A minibinder against a Rothia NIPSNAP domain-containing protein

The target is a NIPSNAP domain-containing protein from Rothia, possibly a single domain of it.

Target sequence: MSSDASDRESEQNSQFGAEKETAPVVEMVRFRVIAGQEAAAREWVAYLRDHPTQFRETMIPERMQVETILSDEQEDRLHLTWFSVQLPGGAPVQDSEHELDRIHLDYWHRCIDPDWGPQRLTPEIFMTSEPVQRAFEQ

Starting minibinder: PRILTPEEYARSLVAFLRQELERGGGAARARIRERAERFLRFYADDPEFAETRAELREILRQV

Structure prediction before any mutation:
Amino acid sequence: MSSDASDRESEQNSQFGAEKETAPVVEMVRFRVIAGQEAAAREWVAYLRDHPTQFRETMIPERMQVETILSDEQEDRLHLTWFSVQLPGGAPVQDSEHELDRIHLDYWHRCIDPDWGPQRLTPEIFMTSEPVQRAFEQ
Amino acid sequence: PRILTPEEYARSLVAFLRQELERGGGAARARIRERAERFLRFYADDPEFAETRAELREILRQV
Repeated sequence: MSSDASDRESEQNSQFGAEKETAPVVEMVRFRVIAGQEAAAREWVAYLRDHPTQFRETMIPERMQVETILSDEQEDRLHLTWFSVQLPGGAPVQDSEHELDRIHLDYWHRCIDPDWGPQRLTPEIFMTSEPVQRAFEQ
Repeated sequence: PRILTPEEYARSLVAFLRQELERGGGAARARIRERAERFLRFYADDPEFAETRAELREILRQV
């Protein structure tokens, strides 16, 4: 005897957010370099590339999990793009005690055009392999 | 080293422009005026940045 076969409780799993540390923030943001500061911007990128241990040390207090910096030239203007995956609750970069971050902030103000953009892309999908996903859930 | 939020930009800009003021010279003074005045225009009425605006006005007074 079955009187009503399709009455499902429409409980959405709206308990989203029960795990605070499981929601990484994914960003992709493109900046333009100030005209005439292209050489300084290349020095900046080279400095960061050449100091990988110090770079990784800054990622710990930021709770940064993935960070990559890309460049492109469009209409003879240099652009720098940050792609990042970061857990919430990281320390602000300007409060960093790391010399690499002090140098980073100096280059930022020398190189990034405050009158352009930035162009921020909306992340539609972020997907990881199972081992990487488990690392984020720790 | 990551991208800056508006709050992080404001705090580090003040520090950057104070360093420029210590270096001195005409090019540094021109950069200080341009950057400080731009910030003051962009955030003229934002109460979150009232302290930053006051600090930038103090820097401009020394230029």

All structures here are computed, and every effect on binding is a prediction rather than a measurement.

Variant 1 changes the binder's isoleucine 3 to tyrosine and tyrosine 9 to phenylalanine. Loop residue Ile3 lies against target Val29, Phe31, Trp82 and Trp108, while Tyr9, in the first helix, touches target His109. The result is a much poorer predicted binder. Tyr3 adds hydrogen bonds to target Glu27 and Arg120, and Phe9 adds packing, but binder Arg2, Glu8 and Arg11 lose polar contacts, which may outweigh these gains.

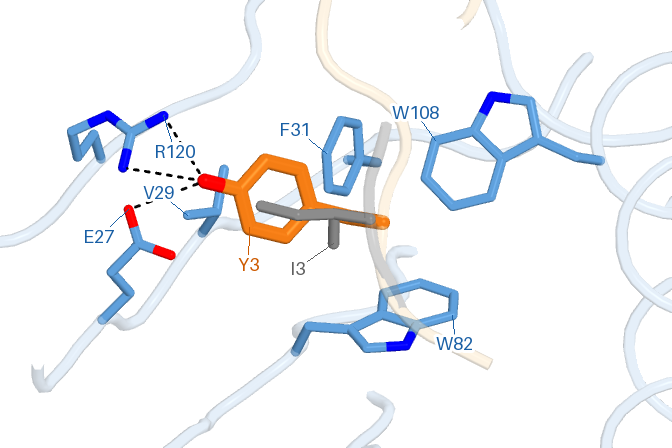
Tyrosine replaces isoleucine 3 near target Glu27, Trp82 and Arg120, with the old side chain gray, the new one orange and target residues blue. Each close-up shows one of several predicted models, with close polar atoms joined by dashes; the discussion ignores those that don't recur across predictions.

Variant 2 takes glutamate 8 to lysine and arginine 38 to lysine. Glu8 contacts target Pro92, Val93 and Gln94, and Arg38, in the second helix, forms a salt bridge with target Asp115. This is a far poorer predicted binder, with no reliable placement on the target. Either the charge reversal or a disturbed salt bridge could be responsible.

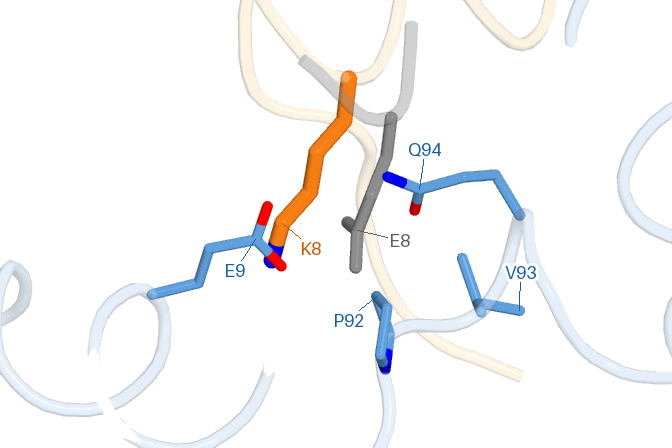
Glutamate 8 to lysine, beside target Pro92, Val93 and Gln94.

Variant 3 mutates isoleucine 3 to alanine and tyrosine 9 to serine, at the target's hydrophobic patch and His109, respectively. It proves a much poorer predicted binder. Ala3 no longer reaches target Val29, and Ser9 trades His109 packing for a hydrogen bond to target Trp108. Both smaller side chains probably bury too little surface.

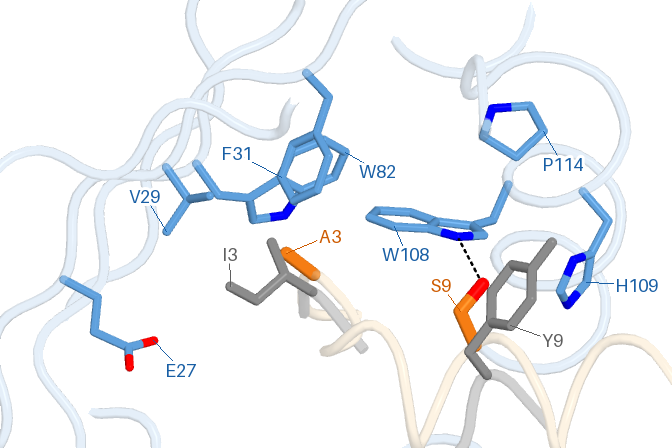
Isoleucine 3 to alanine and tyrosine 9 to serine, with target Val29, Trp108 and His109.

Variant 4 converts proline 1 to alanine and arginine 35 to glutamine. Pro1 nestles among target Leu48, Phe55, Leu100 and His104, and Arg35 touches target His109 and Pro114. A far poorer predicted binder results. Ala1 gains backbone hydrogen bonds but loses both leucines, while Gln35 keeps only a bond to the His109 backbone. Lost packing at either site may explain the decline.

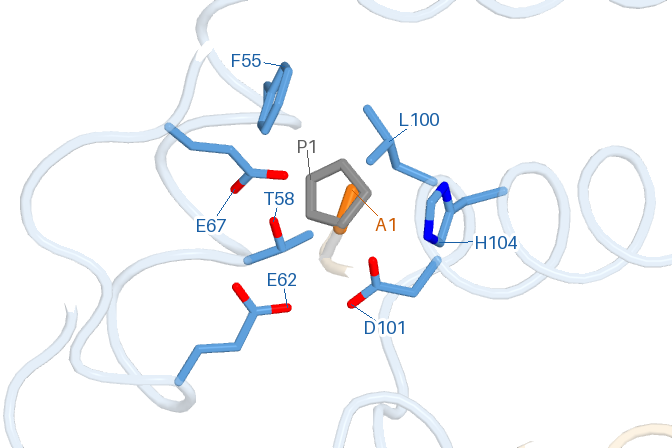
Proline 1 to alanine, near target Phe55, Leu100 and His104.

Variant 5 changes arginine 2 to valine and serine 12 to tyrosine. Arg2 contacts target Glu62, Met64, Ala91 and His104, while Ser12 touches target Leu105 and hydrogen-bonds to His109. The pair makes a much poorer predicted binder whose position is uncertain. Valine lacks arginine's reach and charge, and tyrosine may crowd a site suited to serine.

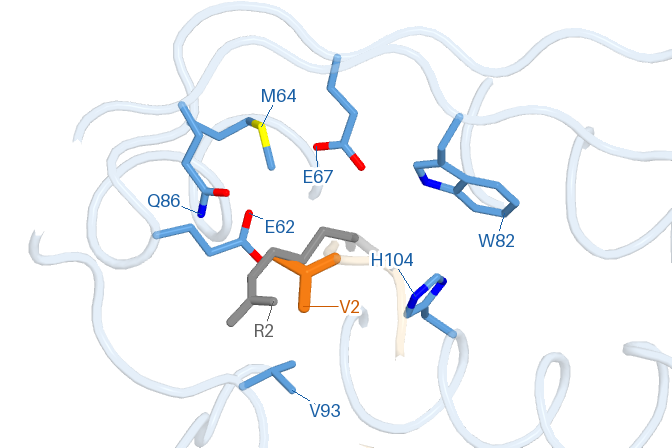
Arginine 2 to valine, with target Glu62, Met64 and His104.

Variant 6 carries only isoleucine 3 to tyrosine, at the patch around target Phe31 and Trp82. It is a poorer predicted binder than the parent. Tyr3 again bonds to target Glu27 and Arg120, but binder Ser12 and Leu13 lose contacts with target Leu105 and His109, hinting that the first helix shifts. The larger decline in variant 1 suggests that Phe9 adds its own cost.

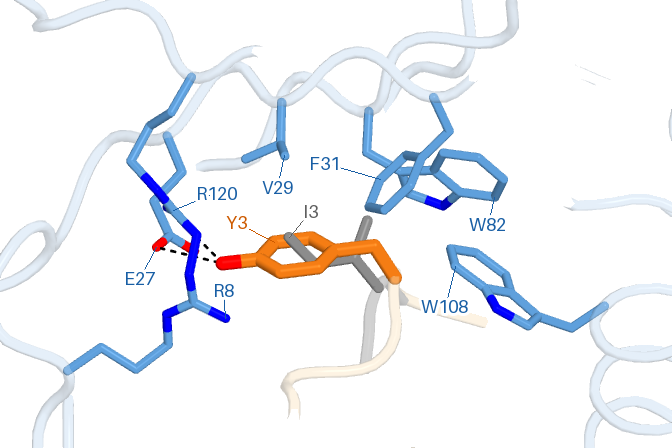
Isoleucine 3 to tyrosine, among target Glu27, Phe31, Trp82 and Arg120.

Variant 7 mutates glutamine into the first helix, changing phenylalanine 16 to glutamine where the ring rests on target Asp106, His109 and Arg110. The outcome is a far poorer predicted binder without a dependable bound arrangement. This parent may rely on the ring's packing to seat the helix.

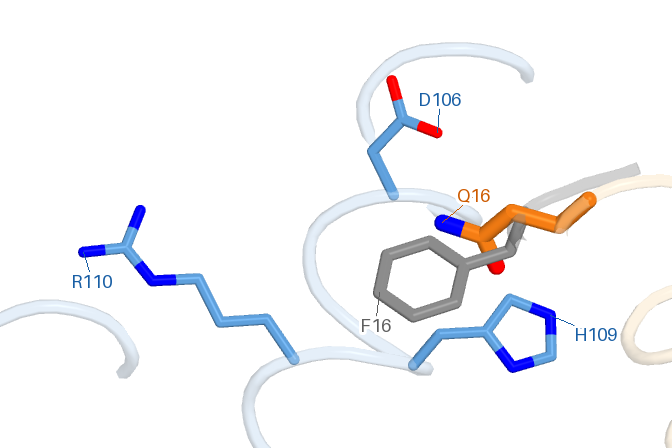
Phenylalanine 16 to glutamine, facing target Asp106, His109 and Arg110.

Variant 8 combines isoleucine 3 to phenylalanine with glycine 25 to threonine. Ile3 occupies the hydrophobic patch, whereas loop residue Gly25 makes no lasting target contact. This is a poorer predicted binder. Phe3 keeps the packing and reaches target Glu27, but has no hydroxyl to bond with it. Thr25 stays off the interface, though it could strain its loop.

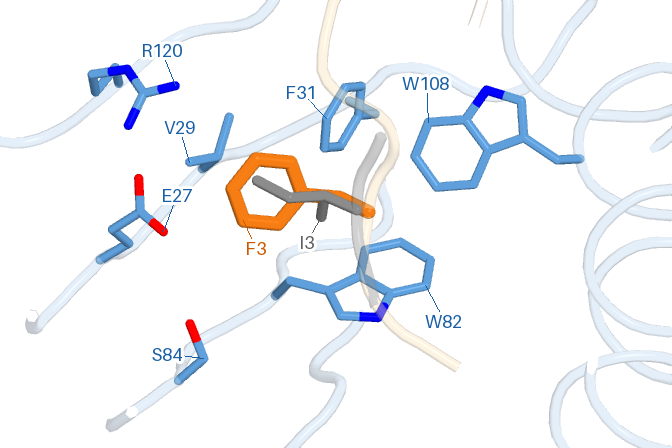
Isoleucine 3 to phenylalanine, with target Glu27, Phe31 and Trp82.

Variant 9 takes phenylalanine 39 to tryptophan, at a second-helix position with no consistent target contact. It yields a poorer predicted binder. Trp39 also stays clear of the target, yet binder Arg2, Ser12 and Leu13 lose contacts, so the larger ring may disturb the binder's own packing.

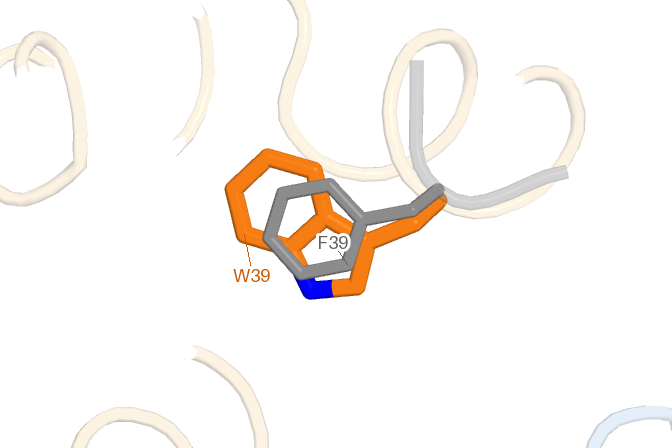
Phenylalanine 39 to tryptophan, with no target residue close enough to draw.

Variant 10 pairs phenylalanine 16 to glutamine with phenylalanine 42 to alanine. Phe16 covers target Asp106, His109 and Arg110, while Phe42, in the second helix, has no persistent target contact. The combination is a better predicted binder and becomes the parent. Gln16 hydrogen-bonds to target Asp106 and His109, and both Ala42 and binder Tyr9 now touch target Pro114. Since Gln16 alone does badly, removing bulk at position 42 plausibly lets the helices settle where glutamine can bond. Ala42 is not tested alone.

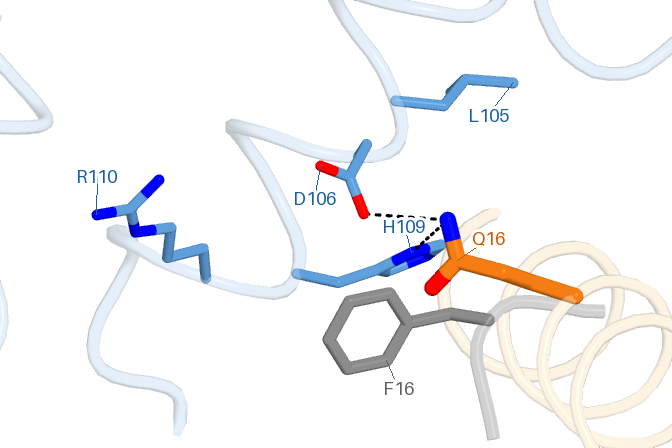
Phenylalanine 16 to glutamine, beside target Asp106 and His109.

Variant 11 changes glutamate 8 to tyrosine, where the glutamate now touches only target Gln94. It is a much poorer predicted binder, and the complex cannot be modeled with confidence. The position may prefer an acidic side chain, although that single contact does not explain so large an effect.

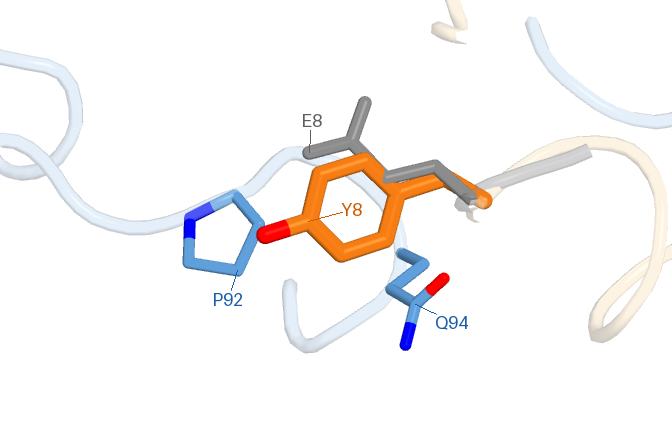
Glutamate 8 to tyrosine, near target Pro92 and Gln94.

Variant 12 returns to isoleucine 3 to tyrosine, with Ile3 still against target Val29, Phe31, Trp82 and Trp108. This time it gives a better predicted binder and is carried forward. Tyr3 keeps that packing and bonds to target Glu27 and Arg120, while binder Arg2 gains a salt bridge with Glu27. Those contacts also appear in variant 6, but here Ser12 and Leu13 lose nothing, so the parent carrying Gln16 and Ala42 seems to accommodate the ring better.

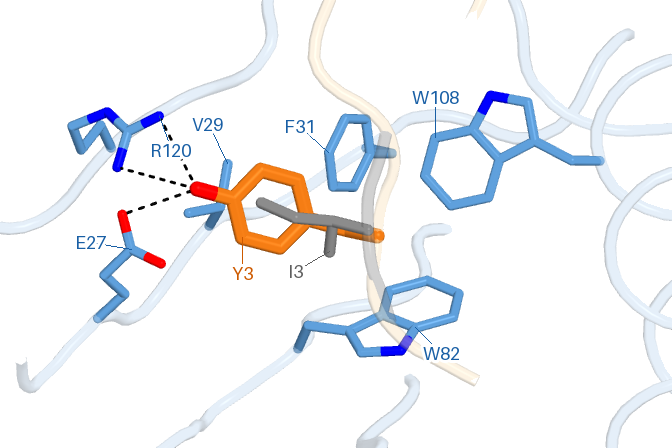
Isoleucine 3 to tyrosine, with target Glu27, Trp108 and Arg120.

Variant 13 mutates tyrosine 9 to phenylalanine and alanine 44 to glycine. Tyr9 lies against target His109 and Pro114, and loop residue Ala44 has no regular target contact. Together they produce a far poorer predicted binder. Phe9 retains the packing and adds target Trp108, so the contacts offer no explanation. The missing hydroxyl, in line with variant 1, or a more flexible loop may be the cause.

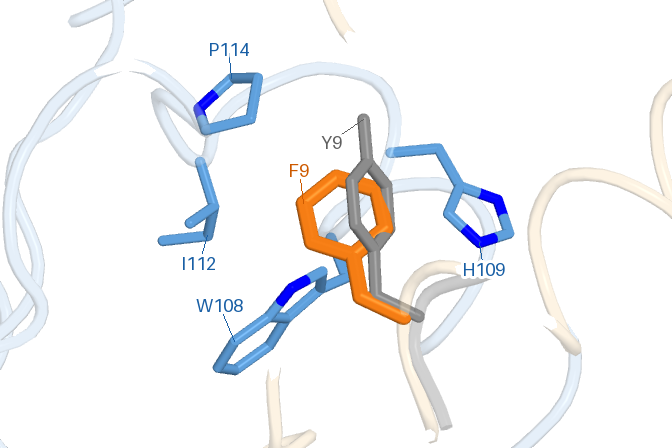
Tyrosine 9 to phenylalanine, among target Trp108, His109 and Pro114.

Variant 14 converts tyrosine 43 to lysine and arginine 61 to alanine. Tyr43, in the second helix, only grazes target Pro114, and third-helix Arg61 makes no sustained target contact. This better predicted binder becomes the parent. Lys43 hydrogen-bonds to the Pro114 backbone, binder Tyr9 bonds to the backbone of target Ile112, and binder Pro6 meets target Pro118. A flexible lysine may fit this target loop more closely, though a contribution from Ala61 cannot be excluded.

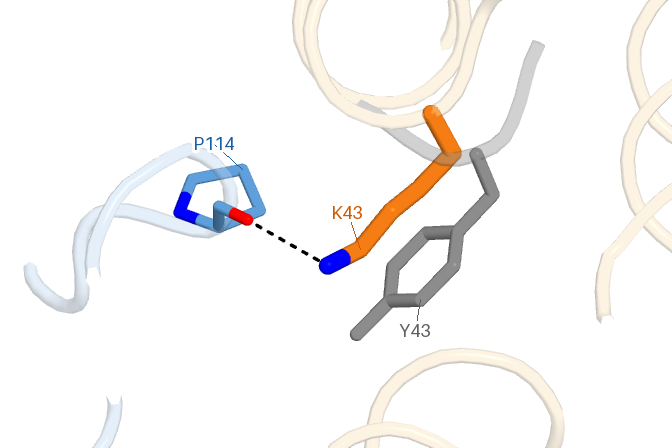
Tyrosine 43 to lysine, next to target Pro114.

Variant 15 takes glutamate 8 to tryptophan and tyrosine 9 to glutamine. Glu8 touches target Gln94, while Tyr9 contacts target Trp108, His109, Ile112 and Pro114. The variant is a much poorer predicted binder. Trp8 adds target Pro92, but Gln9 keeps only Trp108, and binder Gln16 loses its hydrogen bond to His109. Losing the tyrosine is a likely cause, though Trp8 may share responsibility.

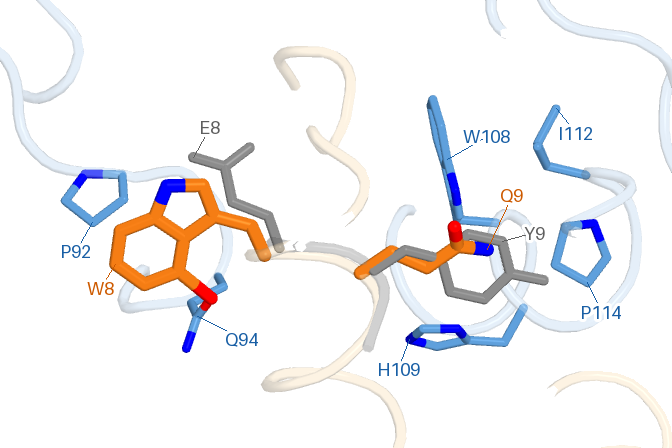
Glutamate 8 to tryptophan and tyrosine 9 to glutamine, with target Gln94, Trp108 and Pro114.

Variant 16 changes leucine 4 to glutamate and arginine 38 to phenylalanine. Leu4 sits against target Leu105 and Trp108, and Arg38 against target Ile34 and Pro114. What emerges is a far poorer predicted binder with no trustworthy docking. A charge on that hydrophobic surface is probably costly, but the two mutations are not separated.

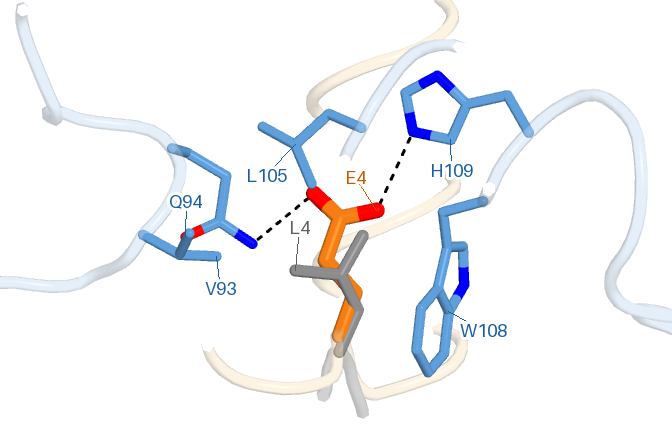
Leucine 4 to glutamate, near target Leu105 and Trp108.

The best design is variant 14, which carries Tyr3, Gln16, Ala42, Lys43 and Ala61. It is a far better predicted binder than the starting design, and its interface is modeled with confidence.

Final sequence: PRYLTPEEYARSLVAQLRQELERGGGAARARIRERAERFLRAKADDPEFAETRAELREILAQV

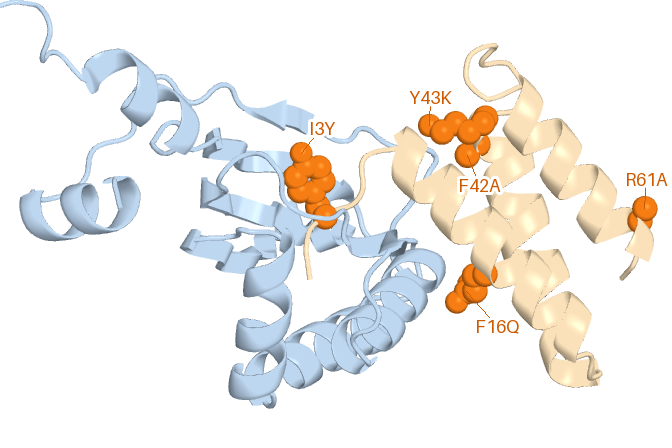
The whole final complex, with the target pale blue, the binder pale orange and side chains that differ from the start as orange spheres.

The predictions favor a binder whose N-terminal loop covers the target's hydrophobic surface: Pro1 against Leu48, Phe55 and Leu100, Tyr3 against Val29, Phe31 and Trp82, and Leu4 against Leu105 and Trp108. Polar groups complete this fit, with binder Arg2 reaching target Glu27 and Tyr3 reaching Glu27 and Arg120. In the first helix, they favor keeping Glu8, a tyrosine at 9, and hydrogen-bonding Ser12 and Gln16 facing target His109. In the second, they favor arginines at 35 and 38, a small residue at 42 and lysine at 43, the last three beside target Pro114.

Variants that shrink positions 1, 3 or 9, charge position 4, replace Glu8 or enlarge Phe39 are all poorer predicted binders, although most of these mutations are tested only in pairs. Context also matters: Gln16 is favored only alongside Ala42, and Tyr3 only once both are present.